The target was a GspH/FimT family pseudopilin from Pseudomonas.

Target sequence: MRQQGVTLLQMMSALAVAGLLTQIGVSAYGQLSEQLNQAATARELAQALRDARNQALLRQRAVVVQPMEEDWGKGWRVLLEHNDLLLREHRLAKPARIVASSGRAVRFSGRGAPLGDGFGGITLTLCRRGGARSEQRVVLSPSGRVRLLSDEKRRCAGD

Starting antibody Fv, with each chain numbered sequentially: VH: EVQLVESGGGLVQPGGSLRLSCAASGFTFSDYYMTWVRQAPGKGLEWVSYINDDGTIIYYADSVKGRFTISRDNSKNTLYLQMNSLRAEDTAVYYCARVSGGDGNSGFAVWGQGTLVTVSS VL: DIQMTQSPSSLSASVGDRVTITCQASQDIIDNLNWYQQKPGKAPKLLIYDADSLYTGVPSRFSGSGSGTDFTFTISSLQPEDIATYYCQQIYGNTATFGQGTKVEIK

The predicted pose of the binder on its target:
């Protein structure tokens, strides 16, 4: 039976379709995974800022939240300012791209007031790798209020 | 009671200098950012400068940058504004205000009564 | 610097009227906007912070809303004691720019 040409073409077509579908599925999983990780990192960072403010209030002592190696995308450390006591360290297992609107660290006074550039406020924008838009933002207002915002219009610096 | 009291205003010739003081009481001065805001007669509010809690972060409005210097002495609970090279457009009531309170607000909730600075030849 | 454009520059309304003042920022300031009341010869009083949060002791007829670049201040039922000039203020970046003010009068 000489159906090898037709059977081979069907097998090659099936493999081509399977390859294309696999590549589409791998790409879609990668993008979804990045979005979920970005959202999780934004929630973790927002909670870290809220917890740091609460620690400052409870202890009546200044607390600092600083980026690891001056890069928020690697993680952050929470310290008592007066003696550099490490209260918490959070290293991101998968580094993210996070652009800060000011400064290196976030400081809270013993009264819970944010301190530093911008009257103590800071915006931390979580960016997609290779994406120009669709970012999560963690916003600390000068009042100490922490908000999570999604704004597709916001562009990350350096893109 | 929380109070801010400005002093040092007066009449000065163009090109002259004045130093304003703001005496703080009723709160832990060293925990707060402080600011100066001015208001020309019949005009709106204009922010002048702020200084953070320990004096290491300072910003100025463009209209006064290079001529005015904000400073603080936390041991005396006093905020200062050194005004040099004064111009007629610097004529205003100058207010000091406390920035960011321990109650979680971001506004200037505590203000002094103001001190008048008049610059005229 | 961030410019704040306030509208209208003045208005006149009757007791009980709803009064609306708008403020527009030259760039996204998120919710870092404050509202102040100033009566003649007196220092300003803080009314609203964080765009929509009522400062302690401020009557509930005052409210604020908005985010980004467009903000609104509302007096739900104007009272005689609300005659004043109202200012918005951004406190975003490294400066604290005020709007030009809105004078509110009773007819």
């Amino acid at each position: 039976m000489r159906q090898q040409g037709v059977t081979l073409l069907q097998m090659m077509s099936a493999l081509a379709v399977a390859g294309l579908l696999t590549q589409i599925g791998v790409s879609a999983y990668g993008q979804l995974s990045e979005q979920l990780n970005q959202a999780a990192t934004a929630r973790e960072l927002a909670q870290a800022l809220r917890d740091a403010r609460n620690q400052a209030l409870l202890r009546q002592r200044a607390v600092v939240v600083q980026p690891m190696e001056e890069d928020w995308g690697k993680g952050w450390r929470v310290l008592l300012e007066h003696n550099d006591l490490l209260l918490r360290e959070h290293r991101l297992a998968k580094p993210a791209r996070i652009v800060a609107s000011s400064g290196r660290a976030v400081r809270f006074s013993g009264r819970g007031a944010p301190l530093g550039d911008g009257f103590g406020g800071i915006t931390l924008t979580l960016c997609r790798r290779g994406g120009a838009r669709s970012e999560q933002r963690v916003v600390l207002s000068p009042s100490g209020r922490v908000r999570l915002l999604s704004d597709e219009k916001r562009r990350c610096a350096g893109d | 009671e929380v109070q801010l009291v400005e002093s040092g205003g007066g009449l000065v010739q163009p090109g002259g200098s004045l130093r304003l003081s703001c005496a703080a009481s009723g709160f832990t001065f060293s925990d707060y950012y402080m600011t100066w805001v001015r208001q020309a007669p019949g005009k709106g509010l204009e922010w002048v400068s702020y200084i953070n809690d320990d004096g290491t972060i300072i910003y100025y409005a463009d209209s006064v940058k290079g001529r005015f210097t904000i400073s603080r002495d936390n041991s005396k609970n006093t905020l200062y504004l050194q005004m040099n090279s004064l111009r007629a457009e610097d004529t205003a009531v100058y207010y000091c205000a406390r920035v960011s309170g321990g109650d979680g607000n971001s506004g200037f909730a505590v203000w002094g009564q103001g001190t008048l600075v008049t610059v005229s030849s | 610097d961030i410019q704040m454009t306030q509208s209208p520059s003045s208005l006149s309304a009757s007791v009980g009227d709803r009064v609306t003042i708008t403020c527009q920022a030259s760039q996204d300031i998120i919710d870092n906007l404050n509202w102040y009341q100033q009566k003649p010869g007196k220092a300003p009083k803080l009314l609203i912070y964080d765009a929509d949060s009522l400062y302690t002791g401020v009557p509930s007829r005052f409210s604020g809303s908005g985010s980004g670049t467009d903000f609104t201040f509302t007096i739900s039922s104007l009272q005689p004691e609300d005659i004043a000039t109202y200012y918005c203020q951004q406190i975003y970046g490294n400066t604290a720019t005020f709007g030009q003010g809105t004078k509110v009068e009773i007819k």

All structures and binding effects described here were computed, and none was measured.

The first candidate changed heavy Gly104 to Ala, and predicted binding was essentially unchanged. Like the glycine, the alanine only grazed target Arg53 and Ser143, so its methyl group apparently found little to grip. Elsewhere, heavy Ile57 met target Arg104, while heavy Asp53 lost its salt bridge to target Arg107. The starting design remained the incumbent.

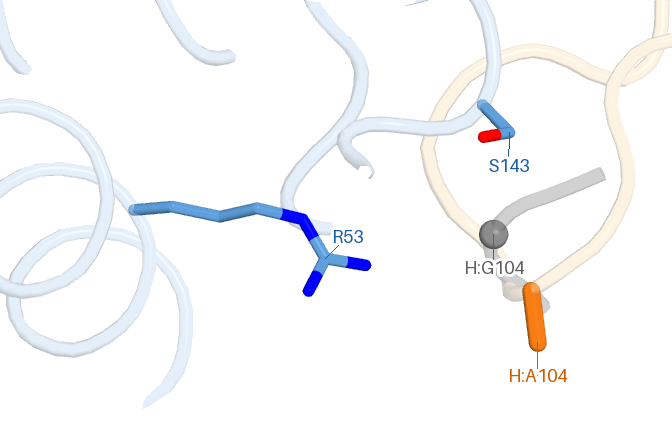
Heavy Gly104 to Ala near target Arg53 and Ser143, with the old side chain in gray, the new one in orange and target residues in blue. The close-ups each come from a single predicted structure, whose polar contacts are dashed; the text goes by what most predictions agree on, which may be fewer bonds.

Mutating heavy Asn105 to Lys gave a better predicted binder. Both side chains merely brushed target Pro142 and Ser143, so direct contacts did not explain the gain. The benefit may have been indirect, since heavy Tyr59 gained a hydrogen bond to target Asp117 and heavy Ile57 settled against target Arg104. This candidate became the incumbent.

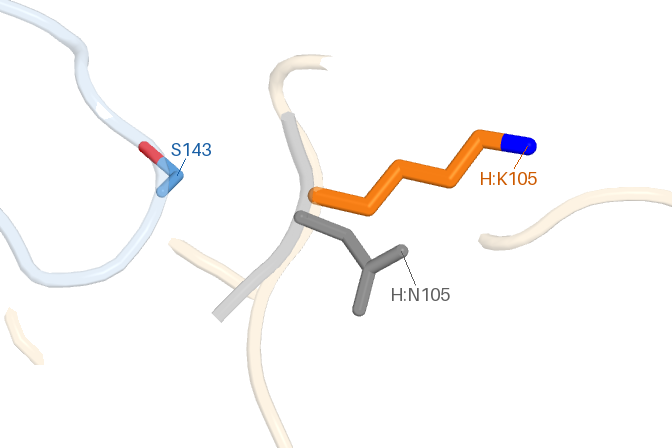
Heavy Asn105 to Lys beside target Ser143.

Heavy Gly101 to Thr made no appreciable difference to predicted binding. The glycine had skimmed target Ala113, and the threonine also reached target Pro114, Phe119 and Pro142. These contacts were all glancing and probably buried too little surface to matter. Glycine was retained.

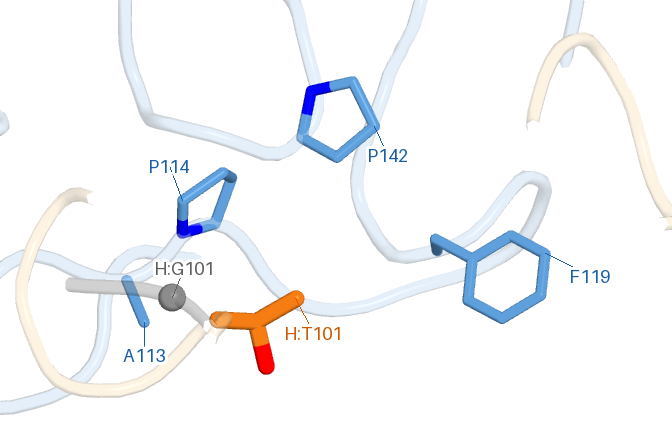
Heavy Gly101 to Thr among target Ala113, Pro114, Phe119 and Pro142.

Together, heavy Ser106 to Ala and light Asn32 to Val were predicted to strengthen binding. The alanine rested against target Pro142 and Ser143, as the serine had. The valine pressed against target Pro142, whereas the asparagine had made only faint contact with it and with target Ser141. Nonpolar side chains plausibly suited the hydrocarbon ring of the proline, although neither mutation could be credited separately. Both entered the incumbent.

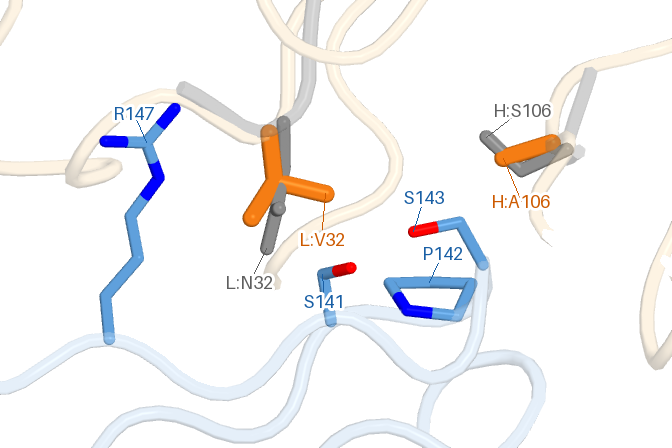
Heavy Ser106 to Ala and light Asn32 to Val, with target Ser141, Pro142, Ser143 and Arg147.

A candidate carrying heavy Phe108 to Trp was a poorer predicted binder. Either ring lay against target Phe119, but with tryptophan present, heavy Tyr59 lost its hydrogen bond and packing with target Asp117. The larger ring may have displaced this target loop, and new contacts with target Asp117 and Gly118 from other binder residues did not compensate. The incumbent stood.

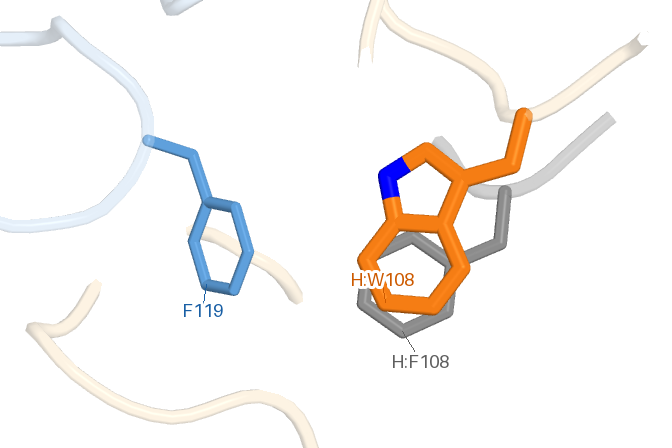
Heavy Phe108 to Trp against target Phe119.

Changing light Gly93 to Leu was predicted to weaken binding. The leucine stayed at the fringe of target Gly118 and Phe119, as the glycine had. Heavy Tyr33 gained a hydrogen bond to the backbone of target Leu115 but lost its packing with target Phe119, and heavy Ile57 left target Gly116. Glycine may have permitted a loop shape that leucine disfavored, and it was kept.

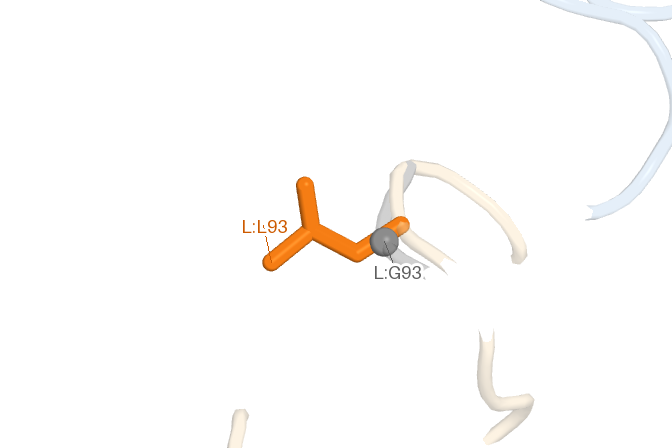
Light Gly93 to Leu, with no target residue near enough to be drawn.

With light Ile30 changed to Pro, the candidate was a better predicted binder. Proline preserved the isoleucine's hydrophobic contact with Val139 and Leu149 on the target's strands, and light Asp50 gained a hydrogen bond to target Ser141. Because proline restricts the backbone, it may have steadied the first light-chain binding loop while still covering this nonpolar patch. The mutation was carried into the new incumbent.

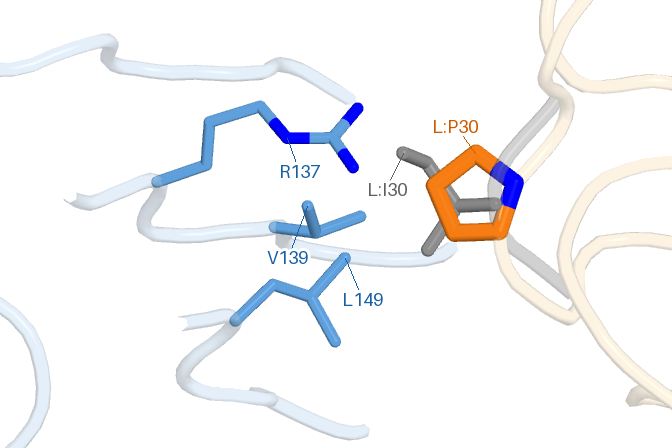
Light Ile30 to Pro near target Arg137, Val139 and Leu149.

Heavy Tyr33 to Asp produced a far poorer predicted binder. The tyrosine had lain against target Leu115 and Phe119 and formed a hydrogen bond to the backbone of target Gly116. The short, charged aspartate only grazed target Leu115 and Gly118. Hydrogen bonds from heavy Tyr50 and light Asn94 to the same loop's backbone also disappeared, suggesting that the tyrosine had helped hold the loop in place. The candidate was discarded.

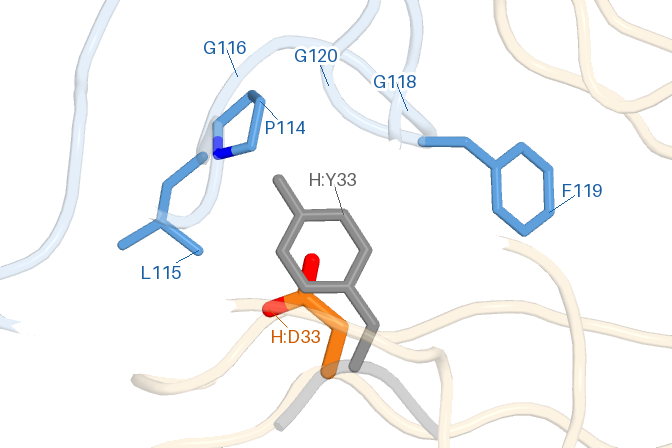
Heavy Tyr33 to Asp beside the target loop from Pro114 to Gly120.

Combining heavy Tyr33 to Phe with heavy Phe108 to Thr was predicted to weaken binding greatly. The new phenylalanine still met target Leu115 and Phe119 but lacked a hydroxyl to bond with the backbone of target Gly116. The threonine gave up the aromatic contact with target Phe119 and had no stable target contact at all. Either loss could have mattered, and the pair did not reveal their shares. Neither mutation was adopted.

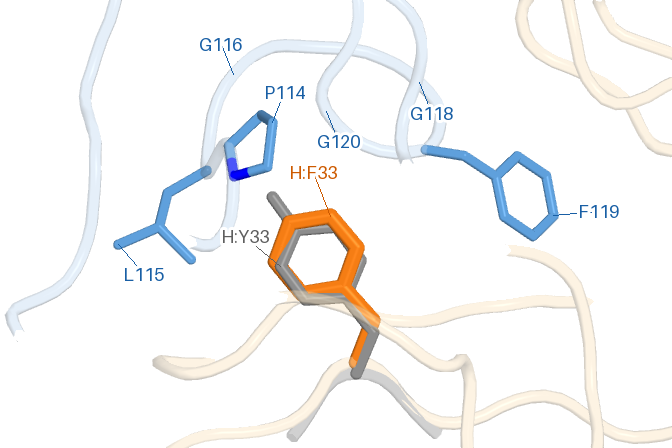
Heavy Tyr33 to Phe beside the target loop from Pro114 to Gly120.

Predicted binding weakened when heavy Gly102 was changed to Trp. The glycine had lightly touched target Arg53, Leu57, Arg111, Gly112 and Ala113, whereas the tryptophan leaned on target Arg111 alone. Heavy Tyr50 lost its hydrogen bond to the backbone of target Phe119, and heavy Tyr59 let go of target Asp117. A bulky side chain here probably disturbed the wider fit, and the incumbent kept its glycine.

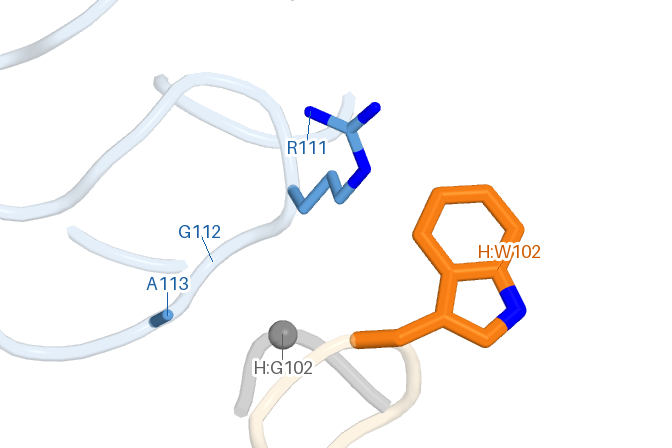
Heavy Gly102 to Trp near target Arg111, Gly112 and Ala113.

The charge reversal light Asp52 to Arg left predicted binding about level. It removed a salt bridge to target Arg145 and placed a positive charge near target Arg147, while heavy Tyr50 lost its bond to the backbone of target Phe119. These contacts did not explain the tolerance, though water may have screened the charges. The incumbent was unchanged.

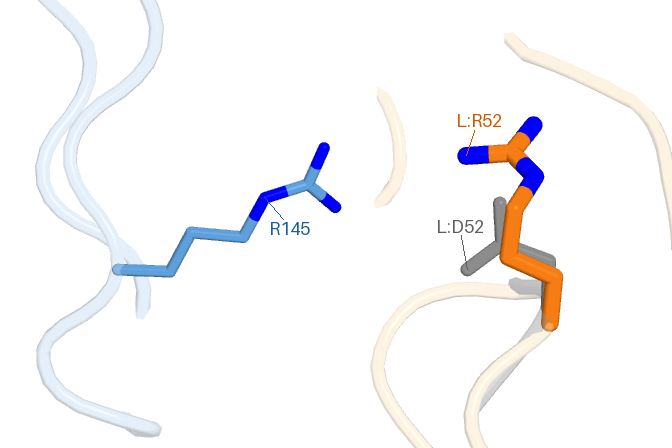
Light Asp52 to Arg beside target Arg145.

The candidate with heavy Tyr59 to Gly and heavy Lys105 to Leu was a poorer predicted binder. Removing the tyrosine side chain abolished its hydrogen bond and packing with target Asp117. The leucine, like the lysine, only skirted target Pro142 and Ser143. The missing tyrosine offered the more visible explanation, but the earlier gain from lysine meant that its removal could also have contributed. Both mutations were dropped.

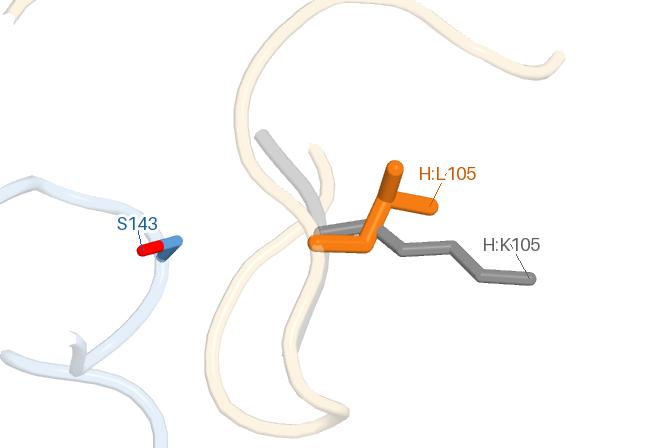
Heavy Lys105 to Leu beside target Ser143.

Heavy Tyr50 to Phe, made alongside heavy Gly102 to Leu, was predicted to weaken binding. The phenylalanine lay against target Gly118 and Phe119 but could not make the tyrosine's hydrogen bonds to their backbone. Of the glycine's light contacts, the leucine kept only that with target Arg111. The result was consistent with a useful hydroxyl at heavy position 50 and a dislike of bulk at heavy position 102, without isolating either. The incumbent was retained.

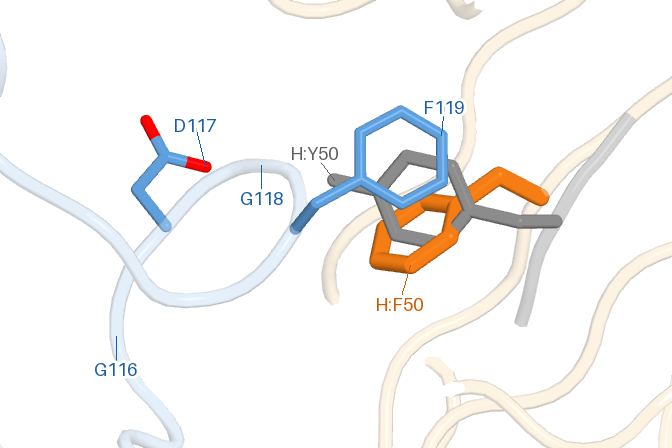
Heavy Tyr50 to Phe beside target Gly116, Asp117, Gly118 and Phe119.

Predicted binding held steady after heavy Tyr32 was changed to Trp. The tyrosine had both rested on target Arg111 and formed a hydrogen bond with it, and the tryptophan kept only the packing. Aromatic rings pair well with arginine, so the broader ring may have made up for the missing bond. The tyrosine stayed.

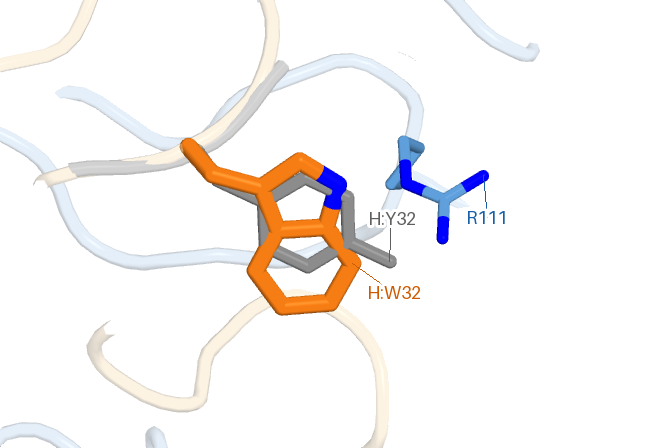
Heavy Tyr32 to Trp against target Arg111.

Heavy Phe108 to Tyr, which added only a hydroxyl, yielded a poorer predicted binder. Close packing with target Phe119 dwindled to a slight touch, and heavy Tyr50 lost its bond to that residue's backbone. A new hydrogen bond from the backbone of heavy Gly102 to target Arg53 did not offset this. Taken with the tryptophan and threonine candidates, the result suggested a snug nonpolar site best filled by phenylalanine, which was kept.

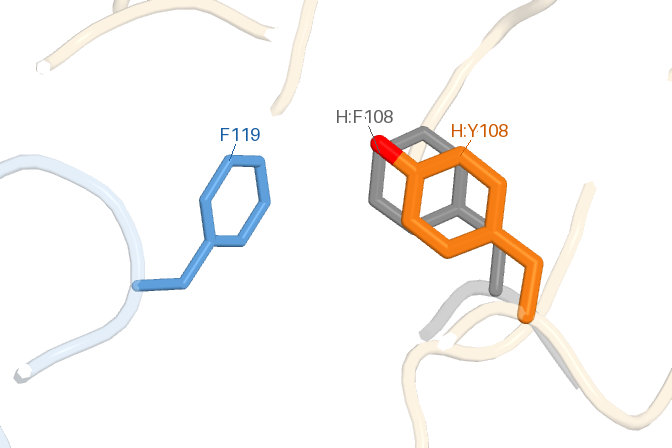
Heavy Phe108 to Tyr beside target Phe119.

Mutating light Asp31 to Trp had a roughly neutral effect on predicted binding. The aspartate had formed salt bridges with target Arg145 and Arg147, whereas the tryptophan spread across target Val139, Ser141, Arg145, Arg147 and Leu149. Light Tyr49 lost contact with target Ser143, and light Asp50 lost its bond to target Ser141. Broad packing seemed to have substituted for charge pairing without a net gain, so the incumbent stood.

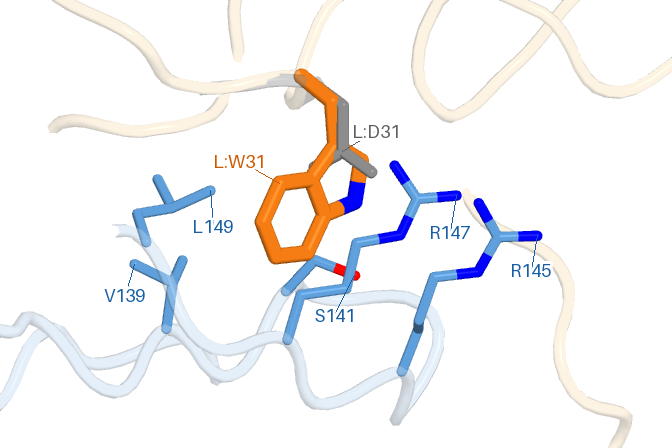
Light Asp31 to Trp across target Val139, Ser141, Arg145, Arg147 and Leu149.

Light Asp31 to Lys made the candidate a far poorer predicted binder. No reliable binding arrangement emerged, so its contacts could not be described. In the incumbent's arrangement, the lysine would have faced target Arg145 and Arg147, replacing attraction with likely repulsion. Since neutral tryptophan had been tolerated, the added positive charge was a more plausible cause than the loss of salt bridges alone. The mutation was rejected.

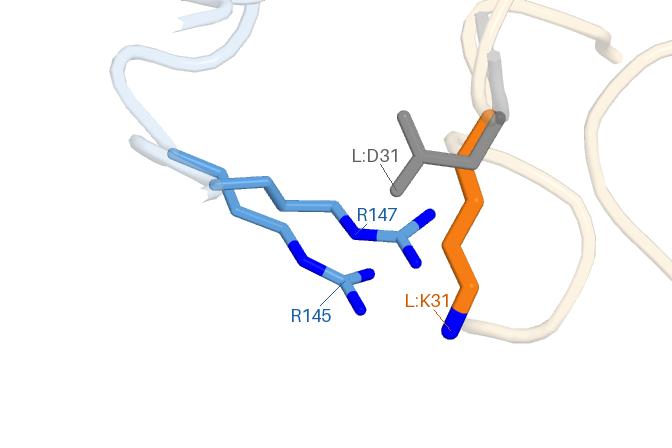
Light Asp31 to Lys near target Arg145 and Arg147, with the variant laid onto the incumbent's pose.

The best design overall carried heavy Asn105 to Lys, heavy Ser106 to Ala, light Ile30 to Pro and light Asn32 to Val. It was a far better predicted binder than the starting design, and its interface was modelled with confidence.

Final sequence: VH: EVQLVESGGGLVQPGGSLRLSCAASGFTFSDYYMTWVRQAPGKGLEWVSYINDDGTIIYYADSVKGRFTISRDNSKNTLYLQMNSLRAEDTAVYYCARVSGGDGKAGFAVWGQGTLVTVSS VL: DIQMTQSPSSLSASVGDRVTITCQASQDIPDVLNWYQQKPGKAPKLLIYDADSLYTGVPSRFSGSGSGTDFTFTISSLQPEDIATYYCQQIYGNTATFGQGTKVEIK

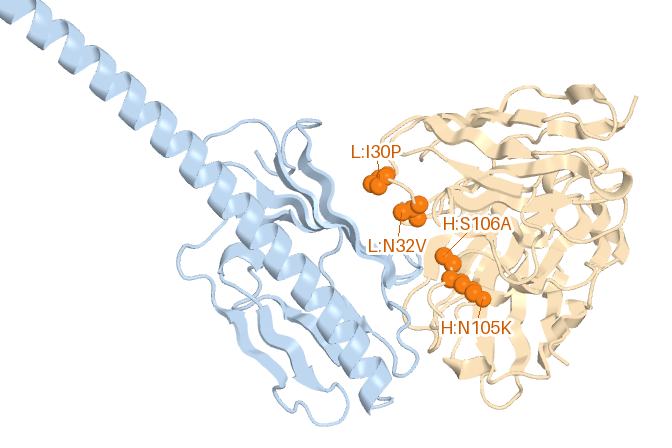
The final complex, with the target in pale blue, the binder in pale orange and side chains that differ from the start as orange spheres.

For this target, the predictions favored a close hold on the loop from Leu115 to Phe119. Heavy Tyr33, Tyr50, Val99 and Phe108 and light Ile91 and Ala96 surrounded target Phe119, with phenylalanine the preferred ring at heavy position 108. Tyrosines at heavy positions 33, 50 and 59 combined packing with hydrogen bonds to the loop, although the hydroxyls were never tested alone.

The predictions also favored compact nonpolar side chains, with light Pro30 over target Val139 and Leu149, and light Val32 and heavy Ala106 together at target Pro142. Lysine was preferred to asparagine at heavy position 105, for unclear reasons. Target Arg111 accepted tyrosine or tryptophan at heavy position 32, and target Arg145 and Arg147 accepted aspartate or tryptophan at light position 31. The changes to avoid, according to the predictions, were a positive charge at light position 31, bulk in place of heavy Gly102 or light Gly93, and loss or enlargement of the aromatic side chains around target Phe119.